On the face of this target, a single tyrosine stands out: an aromatic ring on a helix, close to an acidic residue and across from a lysine-rich patch. The target is the ArnR1-like winged helix-turn-helix domain-containing protein from Sulfolobaceae, and the binder is a nanobody. Every structure and every verdict on binding below was calculated, and none was measured in a laboratory.

Target sequence: MRISFNKRKRTEYQIMFQILDALSKGPLPKTKLMYKADLTYVVSEKYLPYLQNIGAIKKDKELYYITEKGYEIRNLLETYIRKAEEIKKVLEELKRTIKMKSGDEGVKIKKENKVIKSDR

Starting nanobody sequence: QVQLQESGGGLVQAGGSLRLSCAASGRIVSIPWMGWFRKAPGKEREFVAAISLDDGEIYYADSVKGRFAFSRDNAKNTVYLQMNSLKPEDTAVYYCVAAVTERVSSSRPVTNFYWGQGTQVTVSS

The two are predicted to dock like this:
Amino acid sequence: MRISFNKRKRTEYQIMFQILDALSKGPLPKTKLMYKADLTYVVSEKYLPYLQNIGAIKKDKELYYITEKGYEIRNLLETYIRKAEEIKKVLEELKRTIKMKSGDEGVKIKKENKVIKSDR
Amino acid sequence: QVQLQESGGGLVQAGGSLRLSCAASGRIVSIPWMGWFRKAPGKEREFVAAISLDDGEIYYADSVKGRFAFSRDNAKNTVYLQMNSLKPEDTAVYYCVAAVTERVSSSRPVTNFYWGQGTQVTVSS
């Protein structure tokens, strides 16, 4: 299994949320929007047209603004991101709890949880 | 519940002026921005003017720059749109719009998008 656990890269949902959250505070020129949502040029060229196409944002010349649909999407994304973080914290606490030894014995279970492979 | 109430619409001759106002009421934590949109018959709603809370700047659609003046009274949760040099193509229903942060339950506050009921502006040639 080739999942990297130590990479900190924004998901598509996090990028979309940051764009919509920036515009939830008012319309912005493209340059200010890119700064506030931490967008590179490449990322902006991918996500701004996409959000326009689904009707989440609109552009009037160089001014971007959020739509009612965009606010609905922003709120759902915020909820999703928050719940995903809560689940992650529970998993971290579970891993920490499994690592702790019981009572005053010095014996510890140091082996990480094995990966459950598909089998019968 | 949050509600927006517009007033000030009416019939005016081309070249005339109107002043719209909109007051926000209800259980409000904050209002990140307020603005105005309009809908003409056979057209989609279009942006007119708004204030960005982030930098305090007021933004206008190109079609109204220099003719319309937006302002906000934060103490009264009220916005105004002074419309000068009105043209027949400004004829539309004008909607106050706001992003409002509110606390609905024990969850964290959320920001929702609210529309007023609209006020008719008619500019005769």
């Amino acid at each position: 299994m080739r999942i990297s656990f130590n990479k900190r890269k924004r998901t598509e949902y996090q990028i979309m949320f940051q764009i919509l959250d920036a515009l939830s505070k008012g319309p912005l020129p493209k340059t200010k929007l890119m700064y506030k949502a931490d967008l590179t040029y490449v990322v902006s060229e991918k996500y701004l047209p996409y959000l326009q196409n689904i009707g989440a944002i609109k552009k009037d010349k160089e001014l971007y603004y959020i739509t009612e649909k965009g606010y609905e999407i922003r709120n759902l994304l915020e909820t999703y991101i928050r719940k995903a973080e809560e689940i992650k914290k529970v998993l971290e606490e579970l891993k920490r709890t499994i690592k702790m030894k019981s009572g005053d014995e010095g014996v510890k279970i140091k082996k990480e949880n094995k990966v459950i492979k598909s089998d019968r | 519940q949050v509600q927006l109430q517009e007033s000030g619409g009416g019939l005016v001759q081309a070249g005339g002026s109107l002043r719209l106002s909109c007051a926000a009421s209800g259980r409000i934590v904050s209002i990140p921005w307020m603005g105005w949109f309009r809908k003409a018959p056979g057209k989609e709603r279009e942006f007119v003017a708004a204030i960005s809370l982030d930098d305090g700047e007021i933004y206008y659609a190109d079609s109204v720059k220099g003719r319309f003046a937006f302002s906000r009274d934060n103490a009264k949760n009220t916005v105004y749109l002074q419309m000068n040099s009105l043209k027949p193509e400004d004829t539309a229903v004008y909607y106050c719009v706001a992003a409002v942060t509110e606390r609905v339950s024990s969850s964290r506050p959320v920001t929702n998008f609210y529309w007023g009921q609209g006020t008719q502006v008619t500019v005769s040639s």

Residues are numbered sequentially along each chain, not by an antibody scheme.

The tyrosine is target Tyr71. In the starting model, binder Trp33 (CDR1) hydrogen-bonded to it, while Ala99 and Phe113 (both CDR3) lay against it. Trp33 also covered target Lys25 and Gly26, where a helix gives way to the loop Gly26-Pro29. CDR2 faced that loop and the lysines beyond it: Asp54 paired with target Lys36, Asp55 with Lys32, and Tyr59 sat against Pro27, Pro29 and Leu63. Framework Phe37 and Phe47 covered target Tyr65, on a strand.

## Round 1: N112E and F113G

Both replacements fell in CDR3. Asn112 had hydrogen-bonded to target Asn75, and Phe113 had rested on target Glu68 and Tyr71. Computed binding went down, and the starting design remained the running best. The variant's pose was too uncertain to assign new contacts. Glycine has no side chain to cover Tyr71, which may have contributed, but the two changes were not separated.

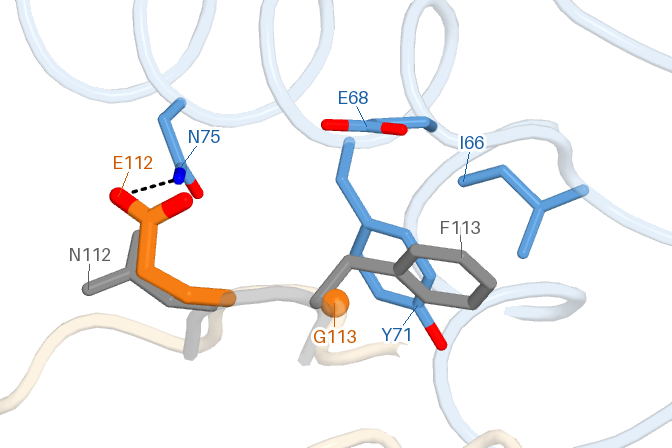
Close-up of F113G and N112E, with old side chains gray, new ones orange, and target Ile66, Glu68, Tyr71 and Asn75 blue. Only one of the repeated predictions is pictured each time, with dashes for its possible hydrogen bonds; some don't hold up in repeat predictions, and the text doesn't count them.

## Round 2: D54S and N112K

Asp54, in CDR2, had formed a salt bridge with target Lys36; Asn112 had its hydrogen bond to Asn75. Replacing both left predicted affinity essentially unchanged, so neither was carried forward. Ser54 made only slight contact with target Lys25, and Lys112 held nothing steadily. Nearby, binder Ser52 gained a hydrogen bond to the backbone of Lys25, which may have offset some of the loss.

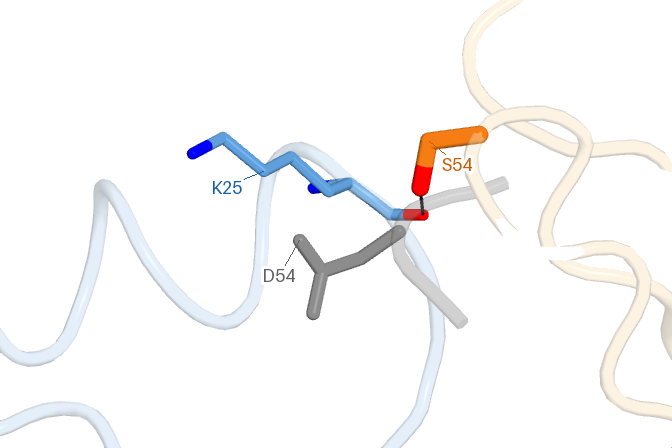
Close-up of D54S, with the old binder laid onto the new pose and target Lys25 shown.

## Round 3: D54E, G56D and P109Y

Asp54 again started from its salt bridge with target Lys36. Gly56 (CDR2) and Pro109 (CDR3) had no steady contact with the target. The triple replacement ranked about level with the running best, which stayed in place. Glu54 lay against target Lys25 instead of pairing with Lys36, while Asp56 and Tyr109 still found no steady partner. Ser52 again gained its hydrogen bond to the Lys25 backbone. Keeping the acid but lengthening it brought no predicted benefit in this combination.

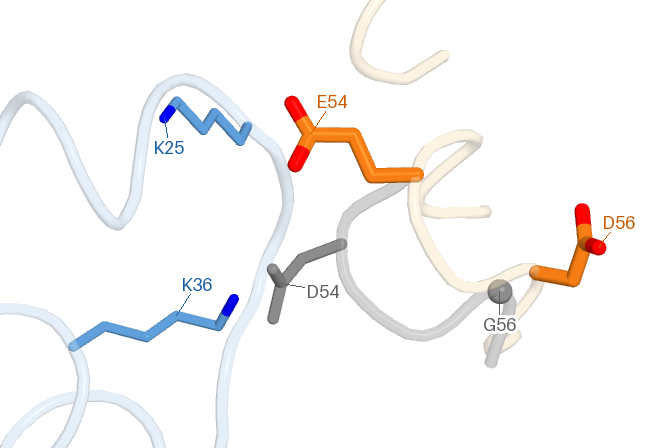
Close-up of D54E and G56D, with target Lys25 and Lys36 shown.

## Round 4: S52R

This single replacement was in CDR2, where Ser52 had only grazed target Lys25, Gly26, Pro27 and Leu28. The variant came out ahead in the prediction, and S52R was carried into the running best. Arg52 hydrogen-bonded to the backbone of target Ala22 and Gly26 and settled against Lys25, Gly26, Pro27 and Leu28. A likely reason is arginine's length and capacity for several hydrogen bonds, which seem to have outweighed its like charge near Lys36. The framework salt bridge from Glu44 to target Lys58 was lost.

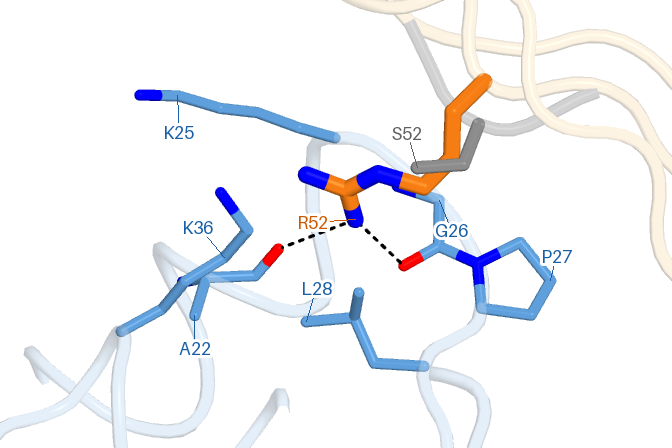
Close-up of S52R, with target Ala22, Lys25, Gly26, Pro27, Leu28 and Lys36 shown.

## Round 5: R52F, Y59G and R108I

The new Arg52 was replaced along with Tyr59, which covered target Pro27, Pro29 and Leu63, and Arg108 (CDR3), which paired with target Glu78 while lying near the like-charged Arg82. Predicted affinity was far lower, and all three were dropped. No reliable pose emerged to show what the new residues did. The set removed two positive charges and one aromatic ring, a plausible source of the drop, though the blame cannot be divided.

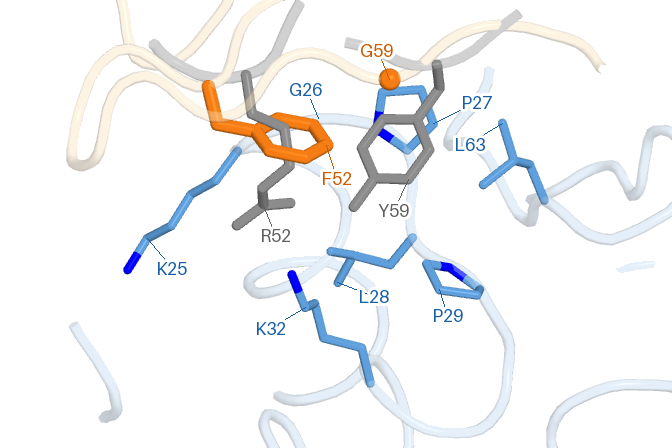
Close-up of R52F and Y59G, with target Lys25, Gly26, Pro27, Leu28, Pro29, Lys32 and Leu63 shown.

## Round 6: R52S, P109R and N112Q

Here serine returned at position 52, giving up arginine's hydrogen bonds to the Ala22 and Gly26 backbone. Pro109 had no steady contact, and Asn112 now made only marginal contact with target Asn75. The variant ranked far worse, leaving the running best as it was. Its contacts could not be placed with confidence. Losing the long, charged Arg52 side chain is a reasonable suspect, but the other two replacements may have contributed.

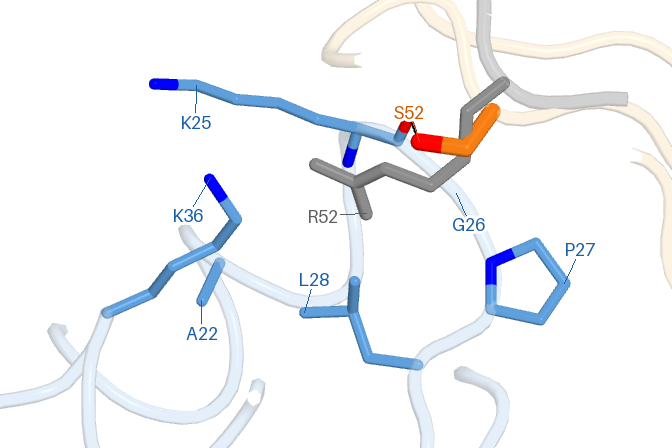
Close-up of R52S, with target Ala22, Lys25, Gly26, Pro27, Leu28 and Lys36 shown.

## Round 7: A99K and F113Y

Both positions bordered target Tyr71: Ala99 lay against it, and Phe113 touched it and Glu68. With the pair replaced, computed binding went down, and neither change was kept. The new contacts could not be read from an uncertain pose. Lysine is much bulkier than alanine and carries a charge, so it may have fitted poorly beside the ring; the share due to F113Y is unknown.

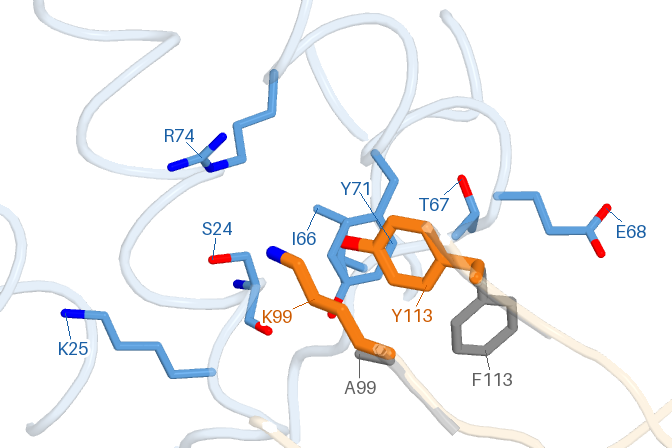
Close-up of F113Y and A99K, with the variant laid onto the earlier design's pose and target Ser24, Lys25, Ile66, Thr67, Glu68, Tyr71 and Arg74 shown.

## Round 8: W33S and N112R

Trp33 had covered target Lys25, Gly26 and Pro27 and hydrogen-bonded to Tyr71. Asn112 had only its marginal contact with Asn75. Predicted affinity increased, and both replacements joined the running best. Ser33 kept just the contact with Lys25, and Arg112 had no steady partner. Elsewhere, salt bridges appeared from binder Glu44 to target Lys58, Arg45 to Glu68 and Asp54 to Lys36, while Arg108 lost its bridge to Glu78. Thr111 lost its packing against Tyr71, and Phe113 its contact with Glu68. These mixed shifts do not clearly explain the gain, or say which replacement brought it.

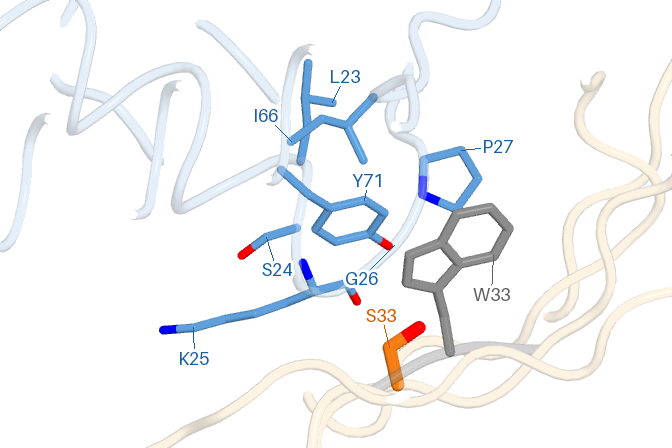
Close-up of W33S, with target Leu23, Ser24, Lys25, Gly26, Pro27, Ile66 and Tyr71 shown.

## Round 9: S33R and Y59D

Ser33 touched target Lys25, and Tyr59 covered Pro27, Pro29 and Leu63. Putting arginine and aspartate in their places made the design rank far worse, so both were discarded. The pose was again too uncertain to describe. Arginine would bring like charge towards Lys25, and aspartate would replace an aromatic ring beside nonpolar residues; either could have hurt.

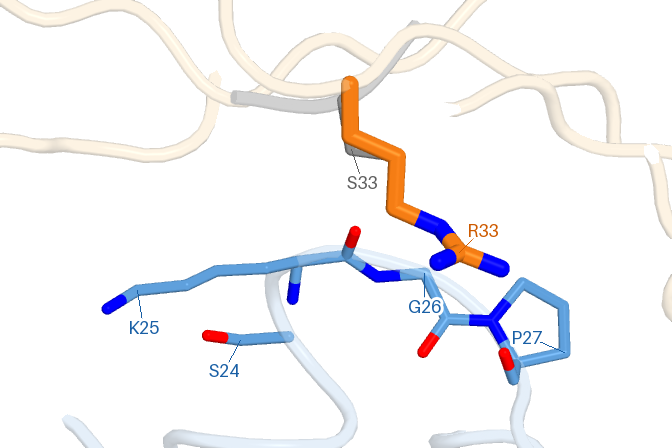
Close-up of S33R, with the variant laid onto the earlier design's pose and target Ser24, Lys25, Gly26 and Pro27 shown.

## Round 10: S33W, L53F and F113L

Tryptophan came back at position 33, where serine had touched only Lys25. Leu53 (CDR2) had no steady contact, and Phe113 rested on target Tyr71. This combination came out ahead in the prediction, and all three replacements were carried forward. Trp33 covered Lys25, Gly26 and Pro27 and hydrogen-bonded to Tyr71 and the Ser24 backbone. Leu113 touched Thr67, Glu68 and Tyr71, and Thr111 regained its packing on Tyr71; Phe53 found no steady contact. The salt bridges from Glu44 and Arg45 disappeared, as did Phe47's contact with Pro27. Broader cover around Tyr71 may have helped, but the three effects remain unseparated.

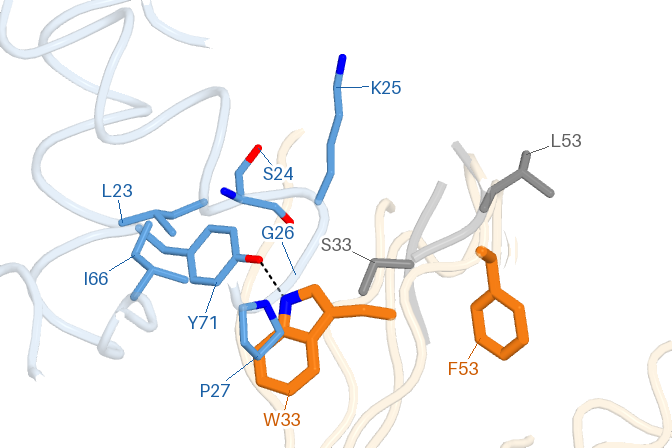
Close-up of S33W and L53F, with target Leu23, Ser24, Lys25, Gly26, Pro27, Ile66 and Tyr71 shown.

## Round 11: R52Y and L113N

Arg52 now hydrogen-bonded to the Ala22 and Gly26 backbone and lay against Lys25, Gly26, Leu28 and Lys36. Leu113 touched Thr67, Glu68 and Tyr71. Replacing both sent computed binding down steeply, and the running best stood. No dependable contacts could be assigned. Asparagine is more polar than leucine and may suit the Tyr71 surface less well, but R52Y changed at the same time.

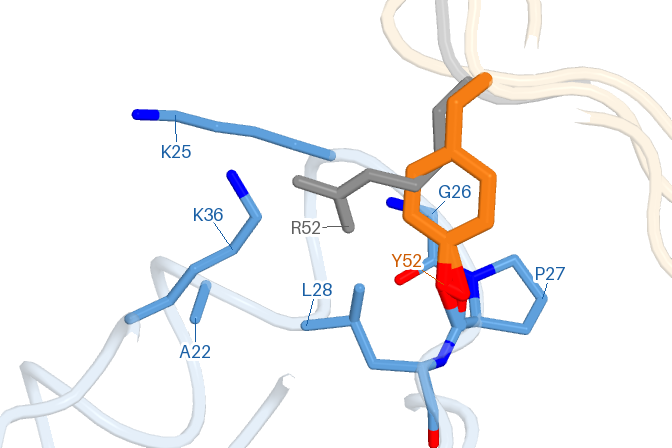
Close-up of R52Y, with target Ala22, Lys25, Gly26, Pro27, Leu28 and Lys36 shown.

## Round 12: R52S, R108P and L113F

Besides Arg52 and Leu113, this round replaced Arg108, which lay along target Arg82 despite their like charge. The result was a much lower predicted affinity, and nothing was kept. Ser52 hydrogen-bonded only to the Lys25 backbone, and Pro108 had no steady contact. Phe113 touched the same three residues as leucine had, and Tyr59 gained contact with Pro27. The short serine's smaller reach is a likely contributor, alongside the lost Arg108 contact.

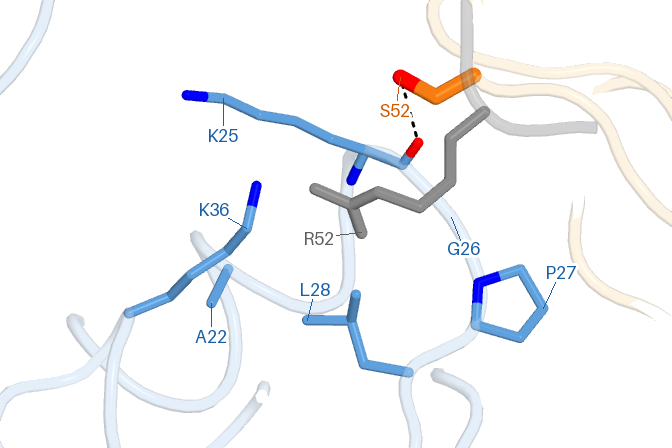
Close-up of R52S, with target Ala22, Lys25, Gly26, Pro27, Leu28 and Lys36 shown.

## Round 13: R52S, Y59A and T111Q

Tyr59 now lay against target Pro29 and Leu63 and hydrogen-bonded to Lys32. Thr111 packed against Tyr71 while its backbone hydrogen-bonded to Asn75. Replacing these two together with Arg52 gave a variant that ranked worse, and the running best was retained. Ser52 again reached only the Lys25 backbone, Ala59 held nothing steadily, and Gln111 preserved both of threonine's contacts. Phe47 gained contact with Pro27 and a hydrogen bond from its backbone to Asp60. The losses at 52 and 59 probably outweighed those gains.

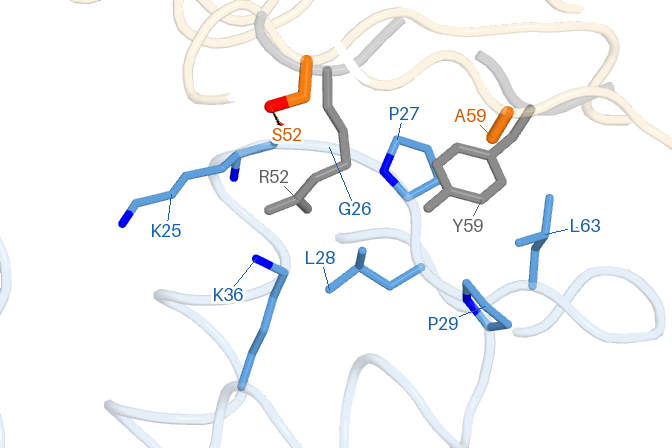
Close-up of R52S and Y59A, with target Lys25, Gly26, Pro27, Leu28, Pro29, Lys36 and Leu63 shown.

## Round 14: R52Y

This time tyrosine replaced Arg52 alone, putting at stake the hydrogen bonds to Ala22 and Gly26 and the contacts with Lys25, Gly26, Leu28 and Lys36. It came out far behind in the prediction and was not adopted. Tyr52 lay against Gly26, Pro27 and Leu28 and hydrogen-bonded to the Pro27 backbone. Aromatic packing apparently did not make up for arginine's lost hydrogen bonds.

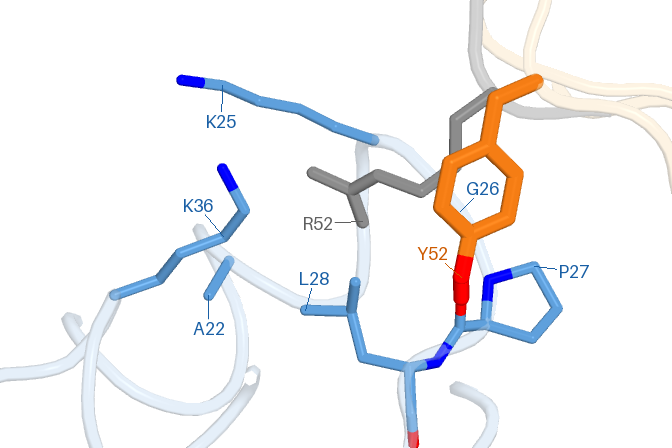
Close-up of R52Y, with target Ala22, Lys25, Gly26, Pro27, Leu28 and Lys36 shown.

## Round 15: Y59H, A99V and T111I

Tyr59 had its contacts with Pro29, Leu63 and Lys32, Ala99 lay against Tyr71, and Thr111 contacted Tyr71 and Asn75. With all three replaced, predicted affinity decreased sharply, and the running best was unchanged. His59 kept its packing but lost the hydrogen bond to Lys32. Val99 still touched Tyr71, whereas Ile111 made only slight contact with Arg74 and Asn75. Phe47 regained Pro27. The lost hydrogen bonds at 59 and 111 may have mattered, though their individual costs are unknown.

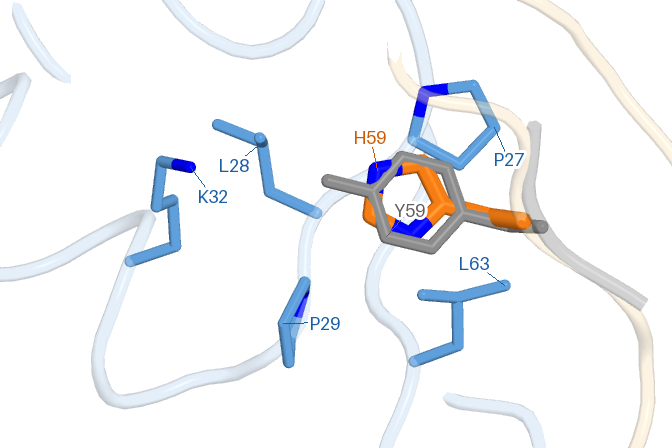
Close-up of Y59H, with target Pro27, Leu28, Pro29, Lys32 and Leu63 shown.

## Round 16: R52W

Arg52 was again the only residue replaced, with the same backbone hydrogen bonds and surrounding contacts at stake. Computed binding was far lower, so arginine stayed. Trp52 covered Lys25, Gly26, Leu28 and Lys36, just as arginine had, but hydrogen-bonded to the Pro27 backbone instead of Ala22 and Gly26. Phe47's backbone gained a hydrogen bond to Asp60, and Arg108 lost its packing on Arg82. With so much packing preserved, the lost hydrogen bonds are the likelier explanation.

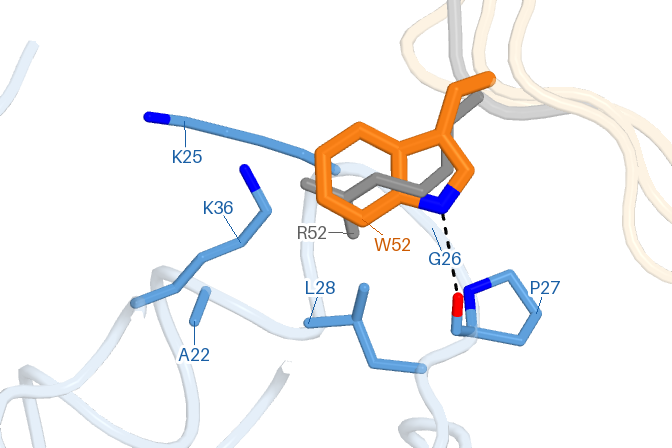
Close-up of R52W, with target Ala22, Lys25, Gly26, Pro27, Leu28 and Lys36 shown.

## Round 17: R52T

A small, polar threonine took the place of Arg52 and its two backbone hydrogen bonds. The variant ranked worse, and the replacement was not kept. Thr52 touched only Gly26. Its short side chain probably could not replace arginine's reach.

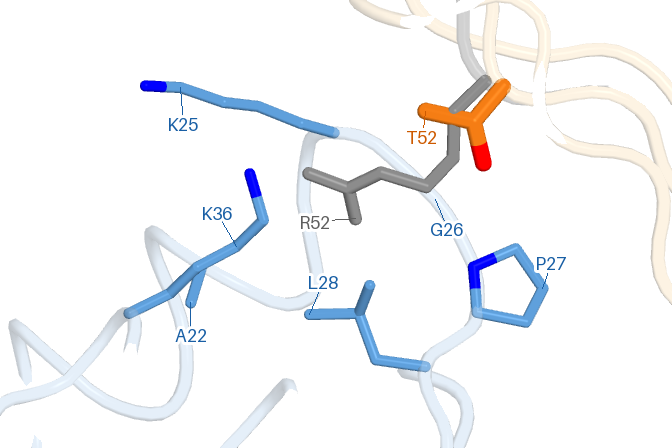
Close-up of R52T, with target Ala22, Lys25, Gly26, Pro27, Leu28 and Lys36 shown.

## The final design and what this target wants

The overall best was the design from round 10, with a predicted affinity far higher than the start's. It differs by S52R, L53F, N112R and F113L, and its modelled interface is moderately confident.

Final nanobody sequence: QVQLQESGGGLVQAGGSLRLSCAASGRIVSIPWMGWFRKAPGKEREFVAAIRFDDGEIYYADSVKGRFAFSRDNAKNTVYLQMNSLKPEDTAVYYCVAAVTERVSSSRPVTRLYWGQGTQVTVSS

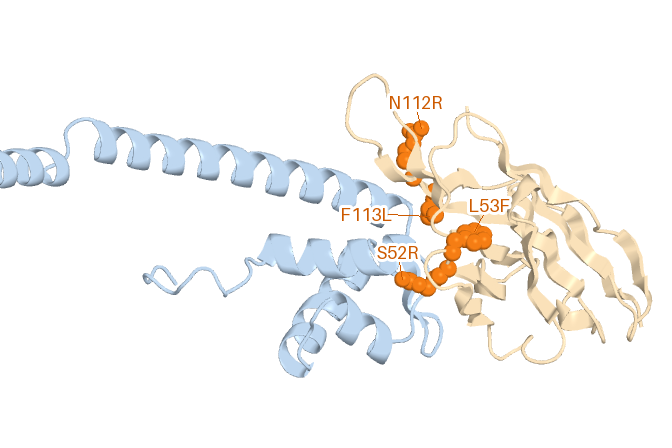
The whole final complex, with the target pale blue, the binder pale orange, and the side chains that differ from the start shown as orange spheres.

The predictions favor arginine at binder position 52 most clearly. It improved the design when introduced alone, and tyrosine, tryptophan and threonine each lost ground when tested alone. The site there seems to want a long side chain that can hydrogen-bond to the backbone of target Ala22 and Gly26. Aromatic bulk is best avoided, even where it packs well.

Around target Tyr71, the final model uses Trp33, Ala99, Thr111 and Leu113. Leucine at 113 is a sensible default, and phenylalanine can make similar contacts, but no round isolated this position. Glycine and asparagine there appeared only in losing combinations. Position 33 is less settled: serine and tryptophan each arrived in an improving combination, while arginine appeared in a sharp loss. At 99, a small residue is the cautious choice, since both lysine and valine came with losses.

Tyr59 deserves protection for its packing on Pro29 and Leu63 and its hydrogen bond to Lys32. Glycine, aspartate, alanine and histidine all accompanied declines, though never alone. Arg108 also merits caution, because isoleucine and proline appeared only in losing sets.

Other positions look more permissive. Changing Asp54 to serine or glutamate, alongside other replacements, left the prediction about level, so its salt bridge with Lys36 may be dispensable. Arg112 and Phe53 belong to the best design without steady contacts, and their own value remains unknown.